Student: The target is an acyltransferase from Bacillota: MMNRKLEYVFRIVINFFRFFVLKLIYGHHVKHSWKMLVSPKADIYITNKGCIELGSMLNLEKYTQIRATGGNISIGSNVYVNRNCNIVSHKLIVIEDNVTIGPNVCIYDHDHNYKNNKLDNHYISKEVIIGHDTWIGSNCVITKGVKIGANCVIAAGTVVTKDVPSNMIIRSKCEYIMKKIEG

The starting minibinder is: SLQATLRAAFEELRGDPVFLVDTIQQHSDRGRAEDIELAREMREALKGFPSYTDQAKIREAQQLIDDLAANN

Tutor: Every structure and effect here comes from a prediction model, with nothing measured in a lab.

Student: What happens with binder Leu2 to Lys, Phe19 to Leu and Arg30 to Lys?

Tutor: The variant is predicted to be strongly deleterious. Originally, Leu2 lies against target Asp133 and Trp135, Phe19 grazes Val153, and Arg30 rests on Tyr80 while hydrogen bonding to Thr100. The variant cannot be placed reliably, so its contacts cannot identify a culprit.

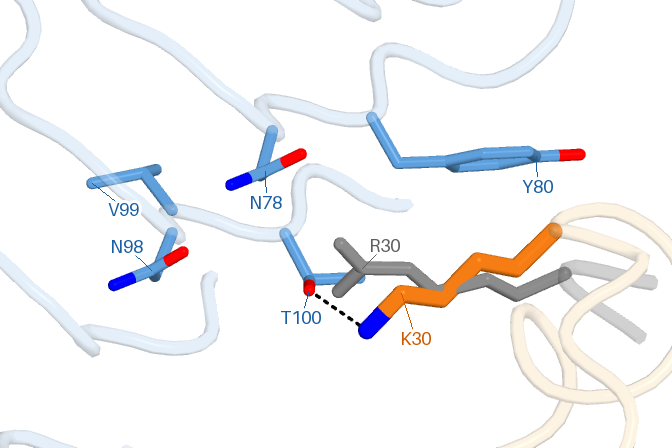
Arg30 to Lys near target Tyr80 and Thr100, with the old side chain gray, the new one orange and target residues blue. Here and below, any dashes link polar atoms that lie close in one sampled model; the discussion ignores those that don't recur across predictions.

Student: What about Gln26 to Met, in helix 2?

Tutor: That is predicted to be beneficial, and becomes the incumbent, our best design so far. Methionine gives up a hydrogen bond to the backbone of target Gly102, but still covers Gly102 and Trp135 and now reaches Gly137. Extra nonpolar contact plausibly outweighs the lost bond.

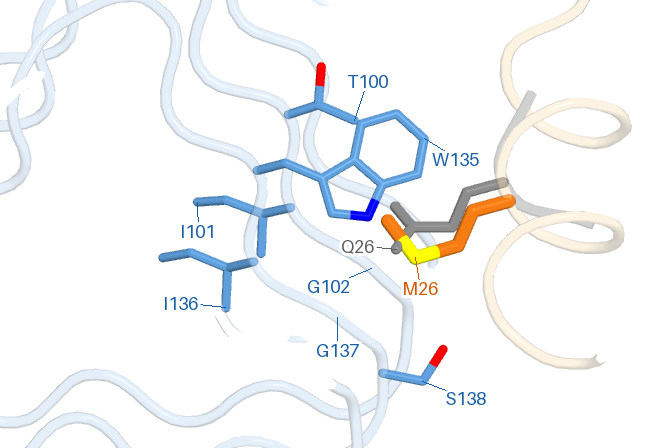
Gln26 to Met beside target Gly102, Trp135 and Gly137.

Student: And Leu2 to Ile, Thr5 to Ser, Asp29 to Gly and Arg30 to Trp?

Tutor: Together they are predicted to be strongly deleterious. Gly29 forfeits aspartate's salt bridge to target Arg83 and hydrogen bonds to Arg4, Tyr80 and Asn82. Trp30 loses the Thr100 bond, and Ser5 sheds threonine's packing, while Ile2 keeps leucine's partners. The dismantled polar network is a likely cause.

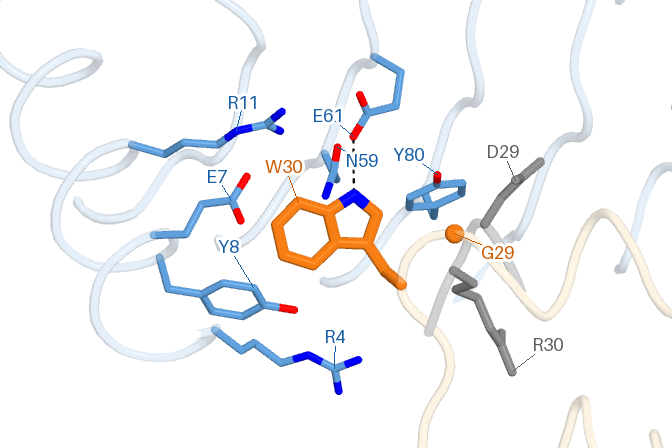
Arg30 to Trp and Asp29 to Gly near target Arg4 and Tyr80.

Student: How do Ala9 to Phe, Leu13 to Met, Phe19 to Tyr and Asp22 to Lys fare?

Tutor: They are predicted to be highly deleterious. Phe9 and Tyr19 gain contact with target Ala155, and Met13 stays against Arg171. However, Lys22 loses aspartate's hydrogen bonds to Ser138, and binder Asp16 loses its salt bridge to Arg171. Added bulk apparently cannot replace those bonds.

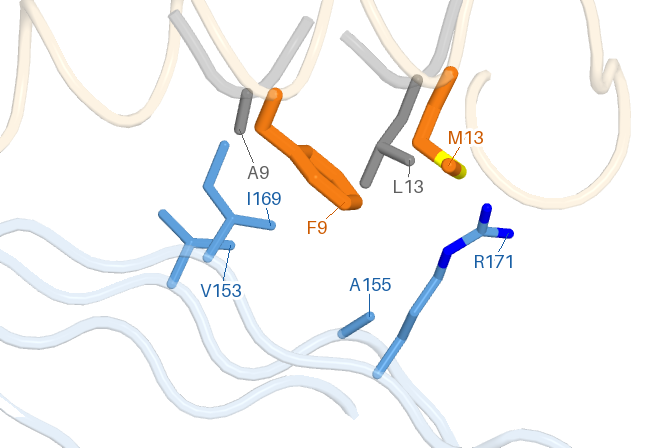
Ala9 to Phe and Leu13 to Met near target Val153, Ile169 and Arg171.

Student: Suppose we take Leu6 to Val, Asp22 to Asn and Leu68 to Trp?

Tutor: The effect is predicted to be strongly deleterious. Val6 keeps target Trp135 but no longer reaches Val153, and Trp68 finds no lasting partner. Asn22, though aspartate's size, loses the bonds to Ser138's backbone and side chain, suggesting that this site prefers a carboxylate.

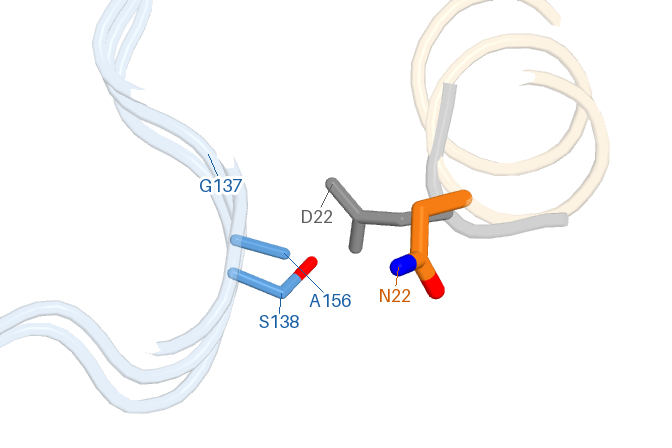
Asp22 to Asn beside target Ser138 and Ala156.

Student: What of Ala9 to Arg, Leu13 to Ile and Arg32 to Lys?

Tutor: This set is predicted to be severely deleterious. No trustworthy pose emerges. In the incumbent, Ala9 sits against target Val153 and Ile169, Leu13 meets Arg171, and Arg32 brushes Asn78 and Tyr80. A long, charged residue may fit alanine's greasy spot poorly, but that is conjecture.

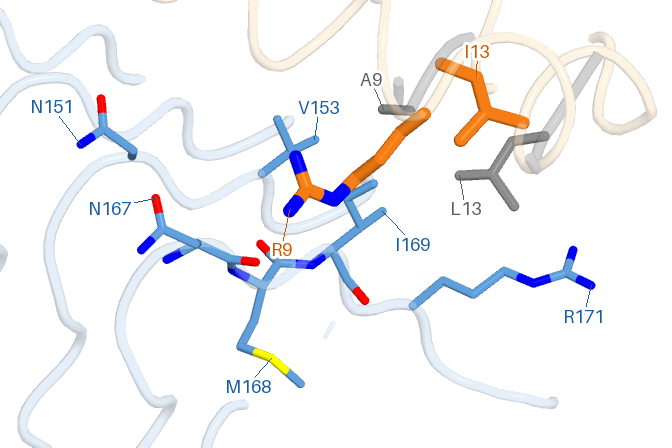
Ala9 to Arg and Leu13 to Ile, overlaid on the earlier pose, near target Val153, Ile169 and Arg171.

Student: How about Thr5 to Tyr, Asp16 to Tyr and Thr23 to Phe?

Tutor: These aromatics are predicted to be strongly deleterious. Tyr5 trades a hydrogen bond to target Asn151's backbone for one to Asn167, and Phe23 adds Val153 to its Trp135 contact. Tyr16 merely leans on Arg171, and the lost charge pairing may be part of the cost.

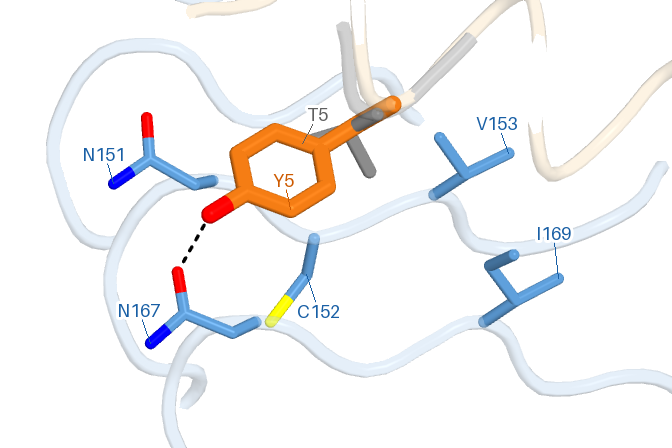
Thr5 to Tyr near target Asn151 and Asn167.

Student: And Glu12 to Leu, Asp16 to Ser and Arg30 to Lys?

Tutor: That variant is predicted to be deleterious. Leu12 skims target Ile169 as glutamate did, and Lys30 preserves the Tyr80 and Thr100 contacts. The clear difference is that Ser16, in the loop, lets go of Arg171, again implicating the salt bridge.

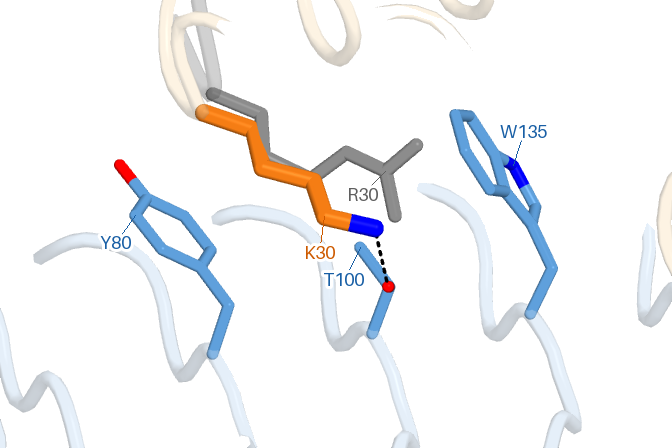
Arg30 to Lys beside target Tyr80 and Thr100.

Student: What comes of Leu13 to Phe, Phe19 to Gln and Asp22 to Met?

Tutor: The combination is predicted to be deleterious. Phe13 moves from target Arg171 onto Val153, Ala155 and Ile169, Gln19 bonds to Ala156's backbone, and binder Glu12 pairs with Arg171. These gains seemingly fail to offset Met22's loss of the Ser138 bonds and reduced packing at binder Thr5.

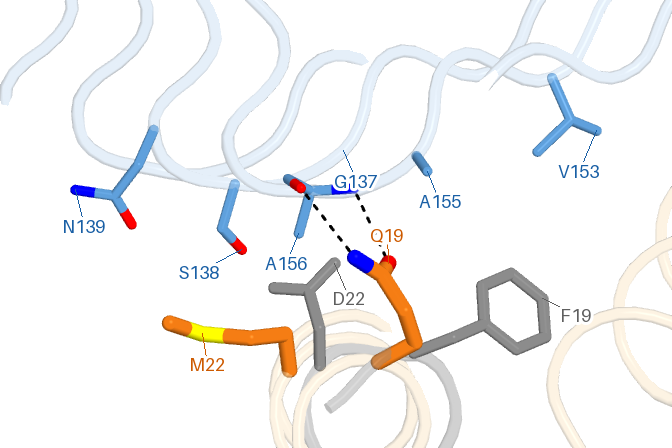
Asp22 to Met and Phe19 to Gln near target Ser138, Ala155 and Ala156.

Student: What about Thr5 to Asn, Met26 to Gln and His27 to Gln?

Tutor: This is predicted to be beneficial, and all three swaps enter the incumbent. Asn5 packs less widely than threonine, but hydrogen bonds to target Asn151 and the Asp133 backbone. Gln26 regains its Gly102 bond and touches Pro103, while Gln27 largely withdraws from Trp135.

Student: Wasn't methionine favored at 26?

Tutor: As a lone swap, yes. The other swaps may outweigh the reversal or change what suits that position.

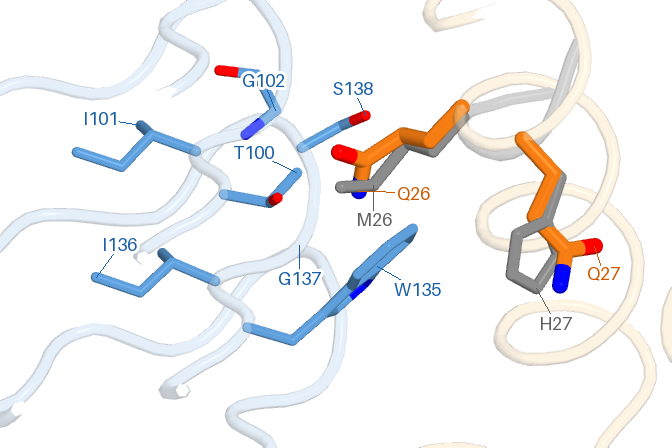
Met26 to Gln and His27 to Gln near target Gly102 and Trp135.

Student: And Leu2 to Met, Ala8 to Lys and Val18 to Glu?

Tutor: They are predicted to be beneficial, and are carried forward. Met2 keeps target Asp133 and Trp135 but drops Thr134, Lys8 only grazes Ile169 as alanine did, and position 18 remains off the interface. Elsewhere, binder Arg32 gains a hydrogen bond to Asn78 and Asp16 nestles against Arg171, so the benefit may be indirect.

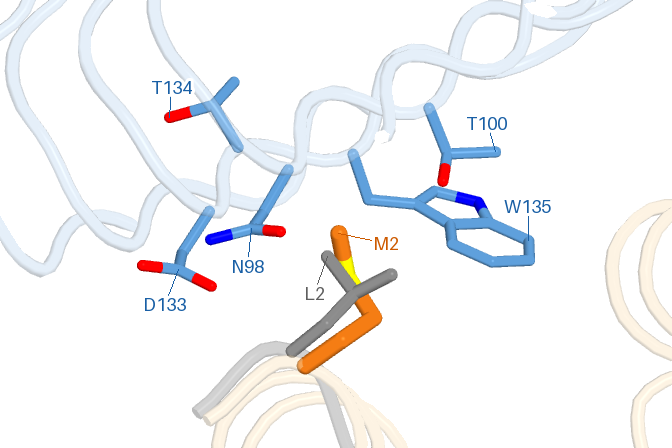
Leu2 to Met beside target Asp133, Thr134 and Trp135.

Student: How do Asn5 to Asp, Asp29 to Gln and Asn72 to Phe do?

Tutor: They are predicted to be strongly deleterious. Asp5 loses both hydrogen bonds, perhaps because it lacks asparagine's donor group and brings negative charge near target Asp133. Gln29 keeps its hydrogen bonds but loses the Arg83 salt bridge. Position 72 stays clear of the target.

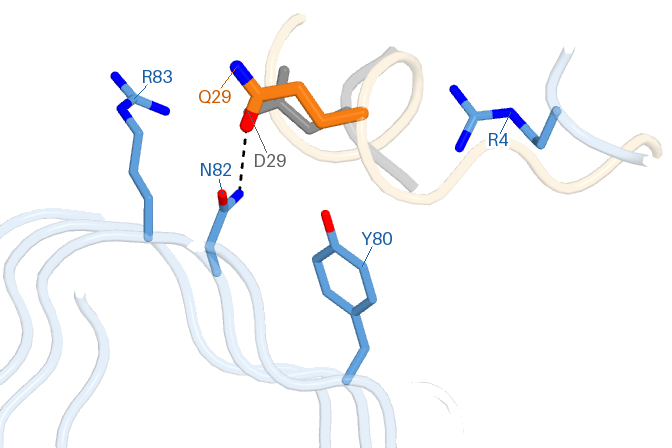
Asp29 to Gln near target Tyr80, Asn82 and Arg83.

Student: What if Asn5 to Asp comes with Leu6 to Gln and Leu13 to Glu?

Tutor: That is predicted to be severely deleterious. The model finds no dependable arrangement. The incumbent's Leu6 covers target Trp135, and its Leu13 meets Ile169 and Arg171. Making both polar, while altering Asn5, probably spoils helix 1's binding face.

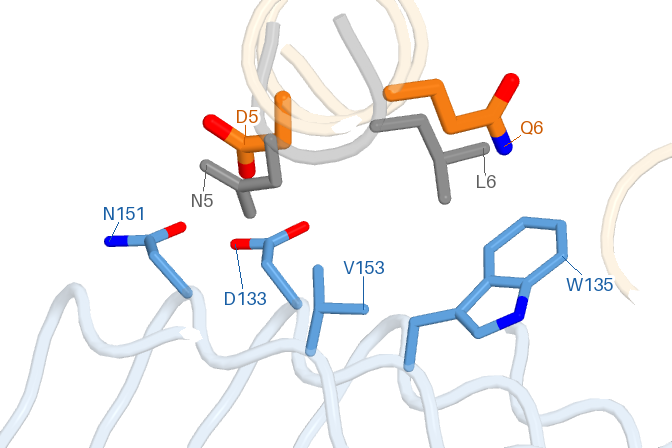
Asn5 to Asp and Leu6 to Gln near target Asp133, Trp135 and Asn151.

Student: And Asn71 to Gln, in helix 4?

Tutor: It is predicted to be neutral, so the incumbent stays. Asparagine touches target Met1 and glutamine has no stable partner, suggesting that this contact matters little.

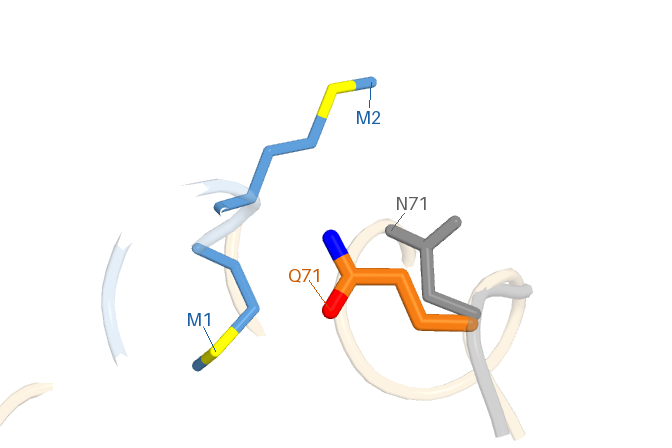
Asn71 to Gln near target Met1 and Met2.

Student: What does Arg32 to Trp do?

Tutor: This swap is predicted to be deleterious. Arginine hydrogen bonds from its loop to target Asn78, whereas tryptophan makes no persistent contact. A flexible donor seems to suit this spot better than a rigid ring.

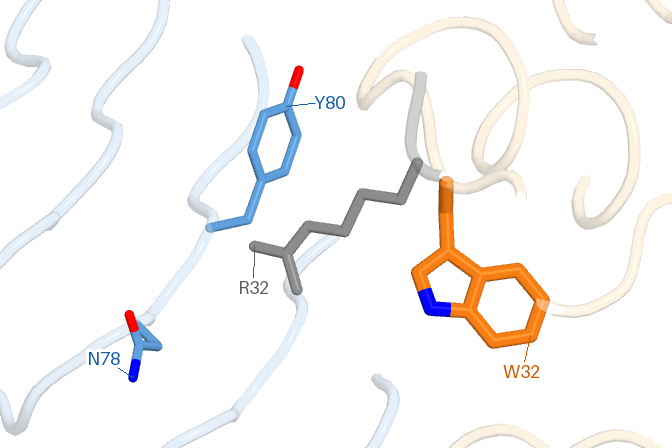
Arg32 to Trp near target Asn78 and Tyr80.

Student: How about Thr23 to Val, Phe49 to Ile, Ala61 to Leu and Asn71 to Gln?

Tutor: The group is predicted to be beneficial, and becomes the incumbent. Val23 meets target Trp135 as threonine did, with a methyl replacing the hydroxyl, which may suit the ring. Binder Phe19 settles onto Val153, though backbone bonds to Arg4 disappear. Ile49 and Leu61 lie off the interface, and Gln71, neutral alone, just brushes Asn3 and Arg4. No single swap can take the credit.

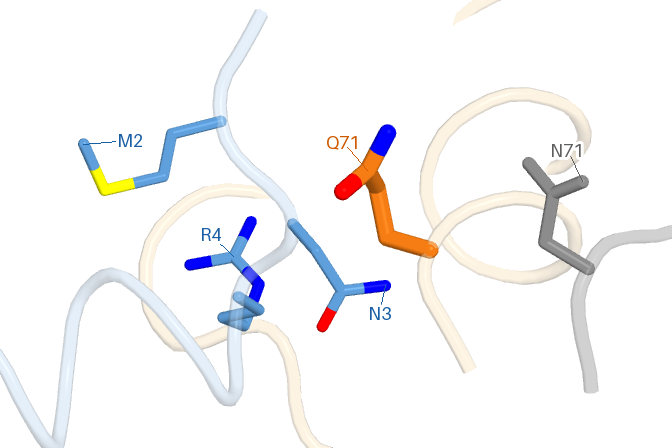
Asn71 to Gln near target Asn3 and Arg4, with the earlier binder overlaid on the variant's pose.

Student: And Phe19 to Ile?

Tutor: It is predicted to be strongly deleterious. Isoleucine leaves target Val153 and meets Ala155 and Arg171 instead. Although also hydrophobic, its branched shape apparently cannot reproduce phenylalanine's fit.

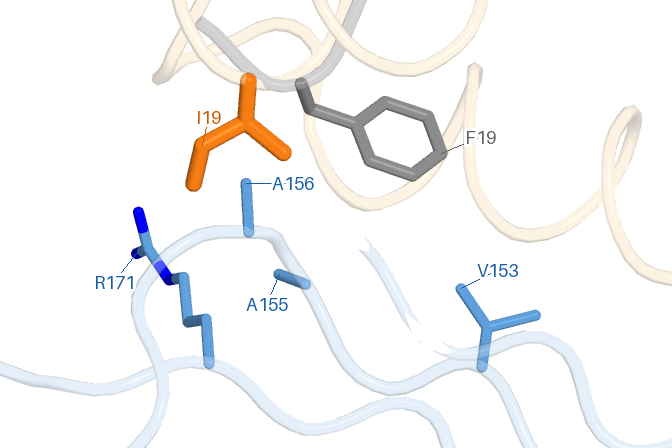
Phe19 to Ile near target Val153, Ala155 and Arg171.

Student: Which design is best overall?

Tutor: The incumbent that introduced Val23, with a confidently modelled interface predicted to be far better than the original: SMQANLRKAFEELRGDPEFLVDVIQQQSDRGRAEDIELAREMREALKGIPSYTDQAKIRELQQLIDDLAAQN

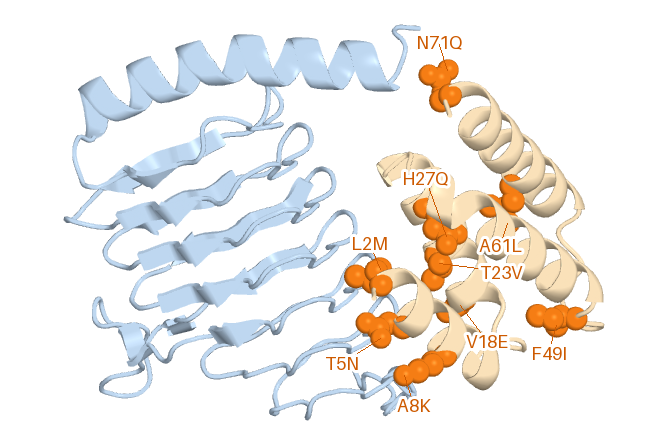
The final complex, with the target pale blue, the binder pale orange and side chains differing from the start as orange spheres.

Student: So what does this target want from a binder?

Tutor: The predictions favor a nonpolar center on helices 1 and 2. Binder Met2, Leu6 and Val23 cover target Trp135, small Ala9 meets Val153 and Ile169, Leu13 lies along Arg171, and Phe19 rests on Val153.

Around it they favor matched polar groups: binder Asp16 for target Arg171, Asp22 for Ser138, Asp29 for Asn82 and Arg83, and Asn5 for Asp133 and Asn151. Arg30 serves Tyr80 and Thr100, while glutamine or methionine at 26 covers Gly102 and Trp135.

They disfavor isoleucine at 19 and tryptophan at 32. Less certainly, since these swaps came in groups, avoid replacing those three aspartates, putting aspartate at 5, or adding charge to the nonpolar center.